Client: The target is mouse alpha-tocopherol transfer protein-like (Ttpal), and the site is a patch of helices, strands and loops with both charged and nonpolar side chains.

The target sequence is: MSEESDSLRTSPSVASLSENELPLPPPDPPGYVCSLTEDLVTKAREELQEKPEWRLRDVQALRDMVRKEYPYLSTSLDDAFLLRFLRARKFDYDRALQLLVNYHGCRRSWPEVFSNLRPSALKDVLNSGFLTVLPHTDPRGCHVLCIRPDRWIPSNYPITENIRAVYLTLEKLIQSEETQVNGIVILADYKGVSLSKASHFGPFIAKKVIGILQDGFPIRIKAVHIVNEPRIFKGIFAIIKPFLKEKIANRFFLHGSDLNSLHTNLPRNILPKEYGGTAGELDTASWNAVLLASEEDFVKEFCQPMPACDNLLGQPLLPEGLISDAQCDDSMRAMKSQLYSCY

The starting binder, a nanobody, is: QVQLQESGGGLVQPGGSLRLSCAASGFTFSSYEMSWVRQAPGEGREWVSSISSSGSTIYYADSVKGRFTIARDNVKNTLYLLMDSLKSDDTAVYYCARGYDSDSYYGMDVWGQGTQVTVSS

Here is the predicted structure of the unmutated complex.
């Protein structure tokens, strides 16, 4: 059933192209086919409130809310895409909608990070070994995203390239339904991080990155493991902690040089030798190959010209103050307002 | 006061079996993920197994998969570890641990005192 639009003169034939009178696109391809194993269906039910018998109804409810409340938002309405947001917000429709709108707003408001986001644009970061995904998941099925700030040389490329590589990796990982349900784990190796290098990740960058991860990206971060942190790390953490929600701040585990502490959470058999594991030497080439093999998909999805919907519709997609996270404290609210003008 | 008390350890020959128990008190047991963690002499702690608050989702370390069985009784507030086909490598102090909340997150905030398991011929 087609939706009637009452949009006004936004194109040359607005009356004849008053949008619901335009040729409707063909029906979407056949809908979502679940790839979750029985164990993951049980986990999704228990942890995310995802009921297979209601899943497509819940997706349709979110789709209807997007059409009603944000009719001019340029977004995919595919079942699989919307399902990411429902899972990230435990099937709370209002919070999933807010996350979806923030997702697009964050990408639109930070083109330095999100413009031309594709693997071949990030060769310096990929070749540096700053970031990789370990080849083995942990026992709970979480991918382990390994970050090594020591590998970054600031004169070679700016910190925003590291941030781009993180979000590129997250976009690849959330395509997996297993990851949508299980979440990810971060292993950050702070060996050799100096005050000079740490100063590049100041309060303004920290606000943007953390705000997007918490309120603008449909991924579940189960834990952040910090190893080899220098004495100055407490100061680094103090800069980022005000931007973290309390529940997420409680998922940071500081192990220092005590790899036995790390191994309580990440077994040695999935860790490389560099972290006291038995899975061989740290391998950055395999993840780089996975990303590069996805080049065309990234170009198609993230490197197309931005839709002119703002100009066509005459409204900003994310007006200031429209999208707020009611769970934010005052400092996070101020940070979101500064980062995206719409928080 | 939140407490975890392990029992059931002892000396056993290779190939033998043991059942460990962990009695929980002072909190709503059925709201938390529970884990077994072991520590061999001179070694760090090694995660063994976890079980979700309802018992429907279970994880094992590769070193014990197929030999150990984790279970919980939410009526009796008790966690179990059934250990079969024991090897000398299983010799350790076994700890019961509570997760931070019901969401199956990493991290453990309450630990028992541990129970010794010794596998020796």
């Amino acid at each position: 059933m087609s939706e009637e639009s009452d949009s006004l003169r936004t194109s040359p034939s607005v009356a004849s192209l008053s949008e619901n009178e335009l040729p409707l696109p063909p029906p979407d391809p056949p809908g979502y086919v679940c790839s979750l194993t029985e164990d993951l269906v049980t986990k999704a039910r228990e942890e995310l409130q995802e009921k297979p018998e209601w899943r497509l109804r819940d997706v349709q409810a979110l789709r209807d809310m997007v059409r009603k409340e944000y009719p001019y938002l340029s977004t995919s309405l595919d079942d699989a895409f919307l399902l990411r947001f429902l899972r990230a917000r435990k099937f709370d429709y209002d919070r999933a909608l807010q996350l979806l709108v923030n997702y697009h707003g964050c990408r639109r408001s930070w083109p330095e990070v999100f413009s031309n986001l594709r693997p071949s644009a990030l060769k310096d970061v990929l070749n540096s070994g700053f970031l990789t995904v370990l080849p083995h998941t942990d026992p709970r099925g979480c991918h382990v995203l390994c970050i090594r700030p020591d590998r970054w040389i600031p004169s070679n490329y700016p910190i925003t390239e590291n941030i781009r590589a993180v979000y590129l990796t997250l976009e690849k990982l959330i395509q997996s339904e297993e990851t949508q349900v299980n979440g990810i784990v971060i292993l950050a190796d702070y060996k050799g991080v100096s005050l000079s290098k740490a100063s590049h990740f100041g309060p303004f960058i920290a606000k943007k990155v953390i705000g997007i991860l918490q309120d603008g990206f449909p991924i579940r971060i189960k834990a952040v493991h910090i190893v080899n942190e220098p004495r100055i790390f407490k100061g680094i953490f103090a800069i980022i902690k005000p931007f973290l929600k309390e529940k997420i701040a409680n998922r940071f585990f500081l192990h220092g040089s005590d790899l036995n502490s790390l191994h309580t959470n990440l077994p040695r058999n999935i860790l490389p030798k560099e972290y006291g594991g038995t899975a061989g030497e740290l391998d950055t080439a395999s993840w780089n190959a996975v990303l590069l093999a996805s080049e065309e998909d990234f170009v198609k999805e993230f490197c197309q010209p931005m839709p002119a919907c703002d100009n066509l519709l005459g409204q900003p997609l994310l007006p200031e103050g429209l999208i707020s996270d009611a769970q934010c404290d005052d400092s996070m609210r101020a940070m979101k307002s500064q980062l995206y003008s719409c928080y | 006061q939140v407490q975890l008390q392990e029992s059931g350890g002892g000396l056993v020959q290779p190939g033998g079996s043991l059942r460990l128990s962990c009695a929980a008190s002072g909190f709503t047991f059925s709201s938390y993920e529970m884990s077994w963690v072991r520590q061999a002499p001179g070694e760090g702690r090694e995660w063994v197994s976890s079980i979700s608050s309802s018992g429907s989702t279970i994880y094992y370390a590769d070193s014990v998969k197929g030999r150990f069985t984790i279970a919980r009784d939410n009526v009796k507030n008790t966690l179990y570890l059934l250990m079969d086909s024991l090897k000398s490598d299983d010799t350790a102090v076994y700890y019961c641990a509570r997760g931070y909340d019901s969401d199956s997150y990493y991290g453990m905030d309450v630990w028992g005192q541990g129970t010794q398991v010794t596998v020796s011929s």

Consultant: All the structures and binding effects discussed here are computed, and none is measured. Numbering runs sequentially along each chain and follows no antibody scheme.

Client: Is the variant with S102E, D103E and Y106F, all in CDR3, expected to keep, gain or lose binding?

Consultant: It is predicted to lose binding, so the starting design stays the current lead. Binder Y106 hydrogen-bonds to target D138 and rests against V185, K222 and A223. Phenylalanine lacks the hydroxyl, loses those contacts and shifts toward target P139 and N265. Binder E103 gains salt bridges but sits near the like-charged target E47, while E102 makes no lasting contact. The missing hydroxyl is a plausible cause, though it is not isolated.

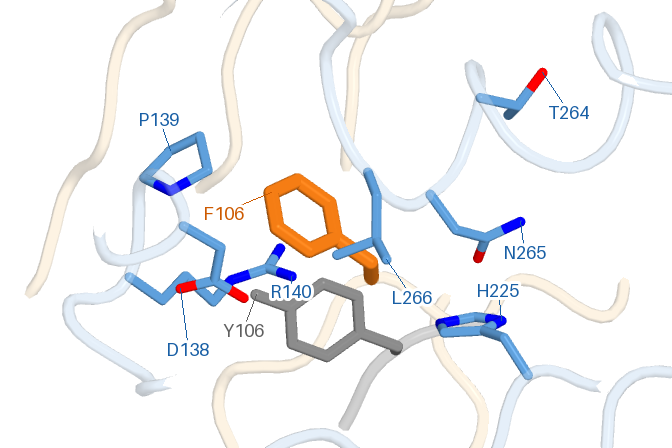
Y106F near target D138, P139, R140 and N265, with the old side chain gray, the new one orange and target residues blue. The close-ups each come from a single predicted structure, whose polar contacts are dashed; the text follows the consensus of the predictions, so the two can differ.

Client: Does D103E alone strengthen the binder's hold?

Consultant: Yes, predicted binding strengthens, and this becomes the current lead. Glutamate keeps the salt bridges to target K90 and K247 and the backbone hydrogen bond to K222, and adds a bridge to R251. Binder S104 also bonds to the backbone of target K222. The extra methylene probably helps the acid reach into this basic cluster, which suggests the earlier loss involves S102E, Y106F or both.

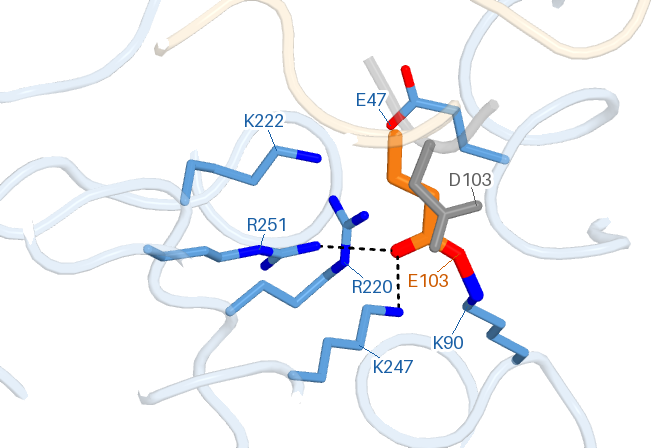
D103E among target E47, K90, R220, K222, K247 and R251.

Client: How would you characterise the impact of S35N, S50Y and S102E on the bound state?

Consultant: It is destabilised in the model, so none is kept. In CDR2, S50 hydrogen-bonds to target R140, which tyrosine only grazes. N35 in CDR1 gains its own bond to that arginine, but binder G107 loses its backbone bond to target N265, and binder E102 again finds no partner. The ring may be too bulky here, although any of these substitutions could contribute.

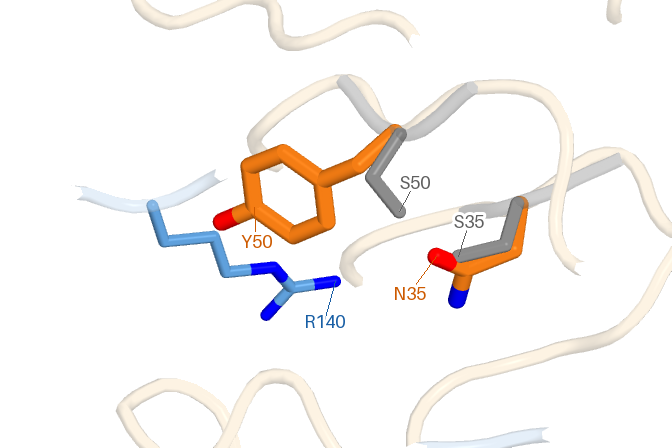
S50Y and S35N beside target R140.

Client: Should I expect I58T to keep, gain or lose binding?

Consultant: Binding is predicted to stay about the same, and the current lead stands. Neither side chain at this CDR2 position steadily touches the target. Changes elsewhere may offset each other: binder Y100 gains a hydrogen bond to target N250, while binder D101 loses its salt bridge to target R251.

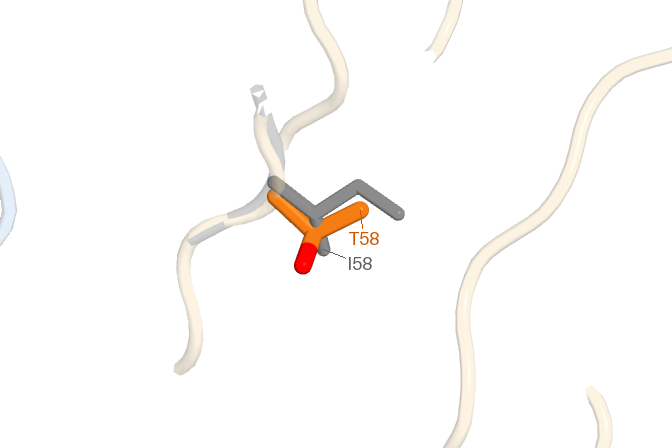
I58T, with no target residue close enough to draw.

Client: Do A61V, M108Y and V110Y tighten the binder's grip?

Consultant: Yes, modelled binding is stronger, and all three carry forward. Framework V61 now brushes target P267. In CDR3, Y108 lies against target T264 as methionine does, and binder Y110 makes no steady contact. Framework R45 gains a backbone hydrogen bond to target T264, and framework W47 settles against target P267. A closer framework fit may explain the gain, but no single substitution can be credited.

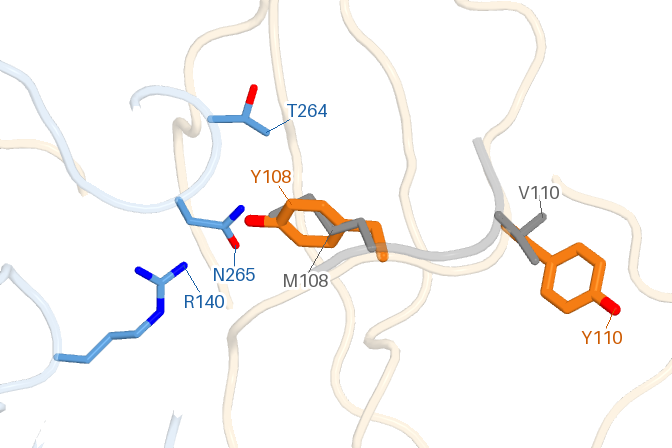
M108Y and V110Y with target R140, T264 and N265.

Client: What does R98K do to the bound state?

Consultant: It is predicted to stabilise it, so K98 joins the current lead. Neither arginine nor lysine at this position, at the base of CDR3, steadily meets the target, so the contacts do not explain the gain.

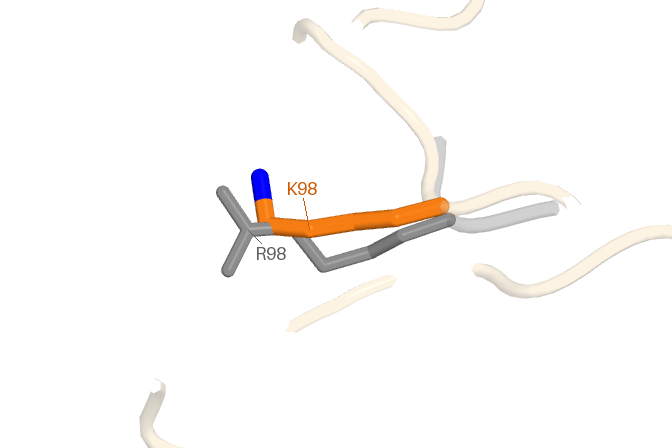
R98K, with no target residue near enough to show.

Client: Is a variant with S56W, Y59D and Y105K likely to keep, gain or lose binding?

Consultant: A large loss is predicted, and it is dropped. In the current lead, CDR2 residues S56 and Y59 hydrogen-bond to target E46 and K43 respectively, and Y105 in CDR3 bonds to target E47. Both rings also lie against target R140. The variant cannot be placed reliably, so its contacts are unknown. Removing both rings probably strips away important packing.

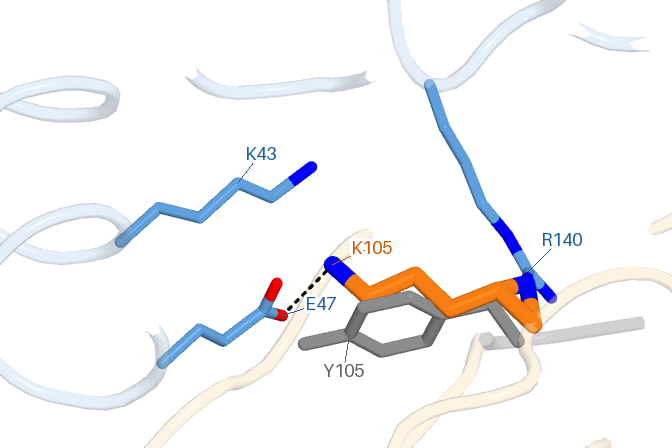
Y105K with target K43, E47 and R140.

Client: Do S104T and Y108F, in CDR3, strengthen the hold?

Consultant: No, computed binding is far weaker, and neither is kept. F108 still rests on target T264 but lacks the tyrosine's hydrogen bond to R140. Binder T104 bonds to the backbone of target K222, without serine's packing against K222 and R251. Framework contacts with target P267 and T264 also slip. The lost hydroxyl or threonine's added branch could be responsible.

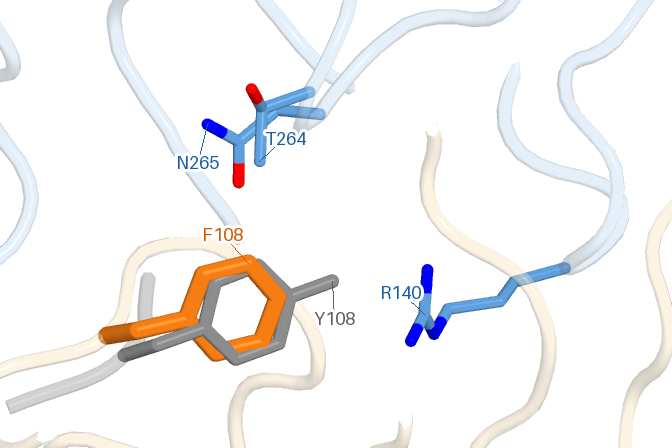
Y108F beside target R140, T264 and N265.

Client: How does S50V affect the bound state?

Consultant: It is strongly destabilised in the prediction, so the current lead stays. Valine replaces the hydrogen bond to target R140 with packing. Binder E33, in CDR1, forms a salt bridge with that arginine but also comes close to target E47. The lost bond and the repulsion between acids may both cost something.

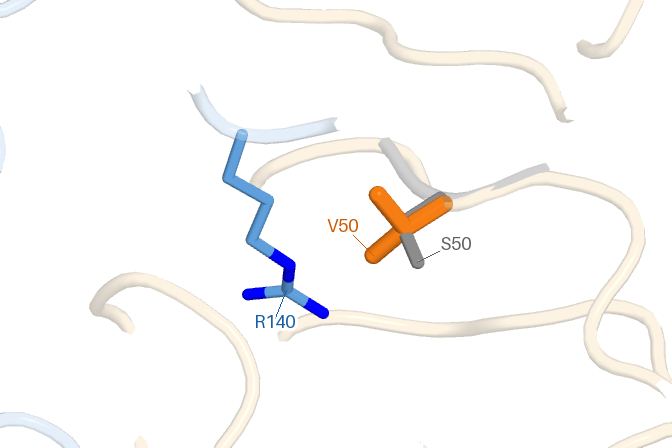
S50V next to target R140.

Client: With E33A and S50V together, is binding expected to hold, rise or fall?

Consultant: It is expected to rise, and both enter the current lead. V50 again packs against target R140 in place of serine's hydrogen bond. Binder Y106 gains contact with target L266, while binder Y108 loses its bond to target R140. Position 33 has no steady contact in either the previous lead or this variant, yet E33A is the only difference from S50V alone. Valine apparently pays off once that acid is gone, perhaps because nothing then pushes against target E47.

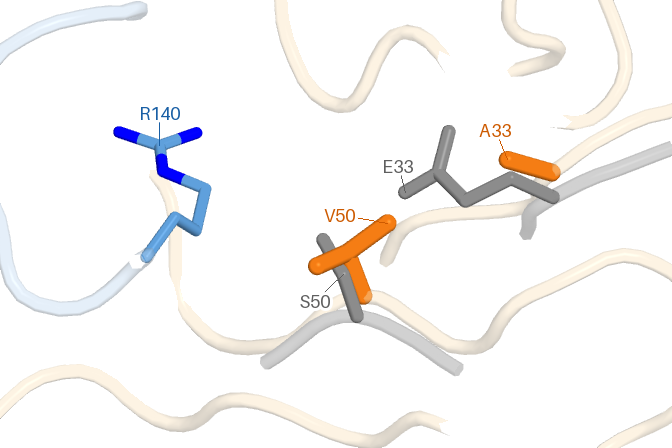
S50V and E33A with target R140.

Client: Do S53W and S102D make the binder hold on more firmly?

Consultant: No, predicted binding stays roughly where it is, and the current lead is unchanged. W53 in CDR2 only skims target E46, and binder D102 has no steady partner; neither do the serines they replace. Target K222 gains a salt bridge from binder E103 but loses its bond from binder S104, possibly an even trade.

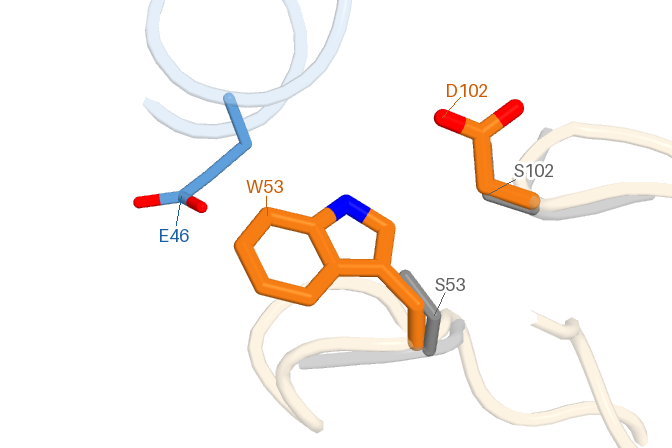
S53W and S102D with target E46.

Client: What is the impact of S56N, Y59W, S104Q and Y108Q on the bound state?

Consultant: It is predicted to be greatly destabilised, and none is adopted. The original side chains hydrogen-bond, in order, to target E46, K43 and the backbones of K222 and T264, and the tyrosines add packing. No trustworthy arrangement emerges for the variant. Disturbing CDR2 and CDR3 together may remove too much support, but the individual effects cannot be separated.

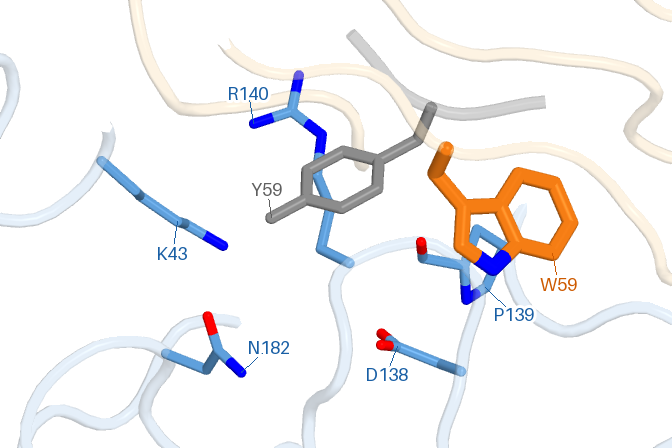
Y59W with target K43, D138, P139, R140 and N182.

Client: Would S52R, Y106Q and G107L keep, gain or lose binding?

Consultant: They lose a great deal of modelled binding and are set aside. Binder S52 has no steady contact in the current lead, but Y106 bonds to target D138 and nestles among residues including C142, V185, A223 and L266. The backbone of binder G107 bonds to target N265. The variant's placement is uncertain. Glutamine probably cannot fill the ring's space, and leucine may crowd the loop.

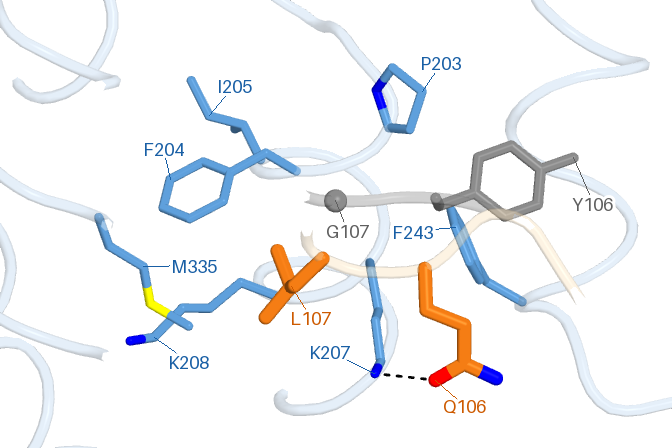
Y106Q and G107L, with the old binder laid onto the new pose, near target P203, F204, I205, K207 and K208.

Client: Do S31R, A33T, S53W, I58T and S102D strengthen binding?

Consultant: Yes, but only slightly in the prediction, and this becomes the current lead. None of these CDR positions steadily contacts the target before or after, apart from W53 grazing target E46. Binder Y105 and Y108 gain packing against target K43 and N265 respectively, while binder S104 loses its bond to target K222. The contacts single out no cause.

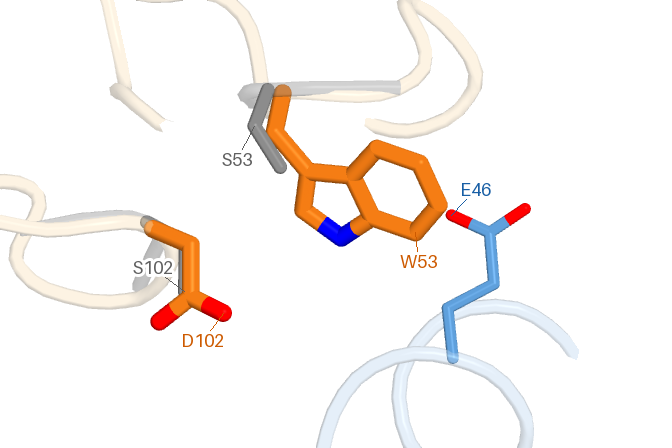
S53W and S102D shown with target E46.

Client: How would you describe the effect of Y59E on the bound state?

Consultant: It is severely destabilised in the model, so tyrosine stays. Y59 hydrogen-bonds to target K43 and lies against R140, whereas glutamate hardly reaches target P139 and R140. Framework contacts with target T264 and P267 are lost too, despite new CDR2 bonds to target E46. This lone substitution suggests that a negative charge cannot replace the tyrosine, even beside basic residues.

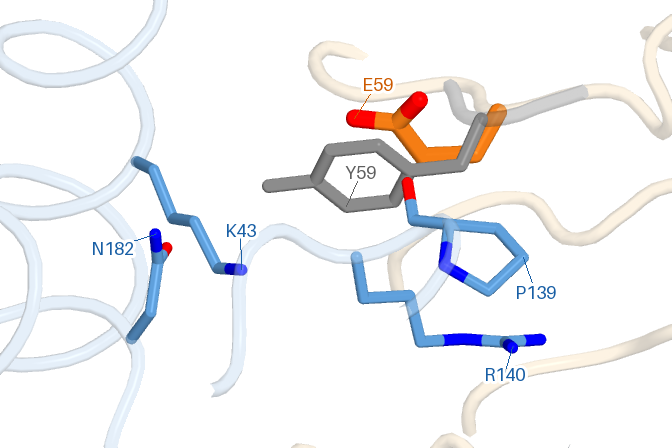
Y59E with target K43, P139, R140 and N182.

Client: Which design is best overall?

Consultant: The one carrying S31R, E33T, S50V, S53W, I58T, A61V, R98K, S102D, D103E, M108Y and V110Y. It is predicted to bind far better than the start, with a confidently modelled interface.

Its sequence is: QVQLQESGGGLVQPGGSLRLSCAASGFTFSRYTMSWVRQAPGEGREWVSVISWSGSTTYYVDSVKGRFTIARDNVKNTLYLLMDSLKSDDTAVYYCAKGYDDESYYGYDYWGQGTQVTVSS

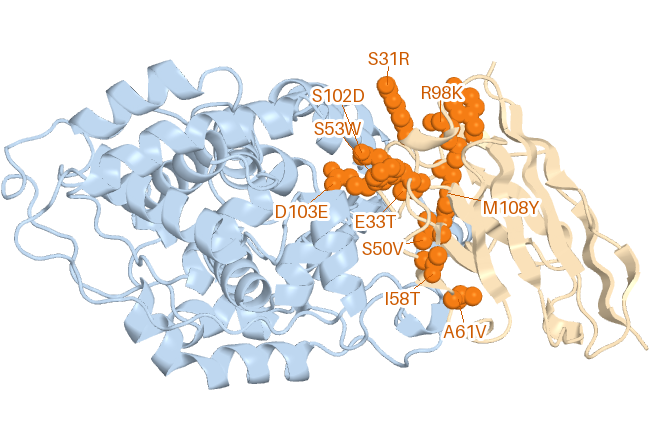
The whole final complex, with the target pale blue, the binder pale orange and side chains that differ from the start as orange spheres.

Client: What does this target want from a binder?

Consultant: The predictions favor tyrosines at binder positions 59, 105 and 106, packing around target R140 while hydrogen-bonding to K43, E47 and D138. They favor glutamate at binder 103 for the basic cluster around target K90, K247 and R251. Binder G107 and Y108, with framework R45, W47 and W111, cover the target stretch from T264 to P267, and small polar side chains at binder 54 and 56 meet target E46.

They disfavor an acid at binder 59, and valine at 50 while E33 remains. Variants replacing binder Y105, Y106 or Y108 all fare worse, though always alongside other substitutions, so keeping those tyrosines is a cautious inference.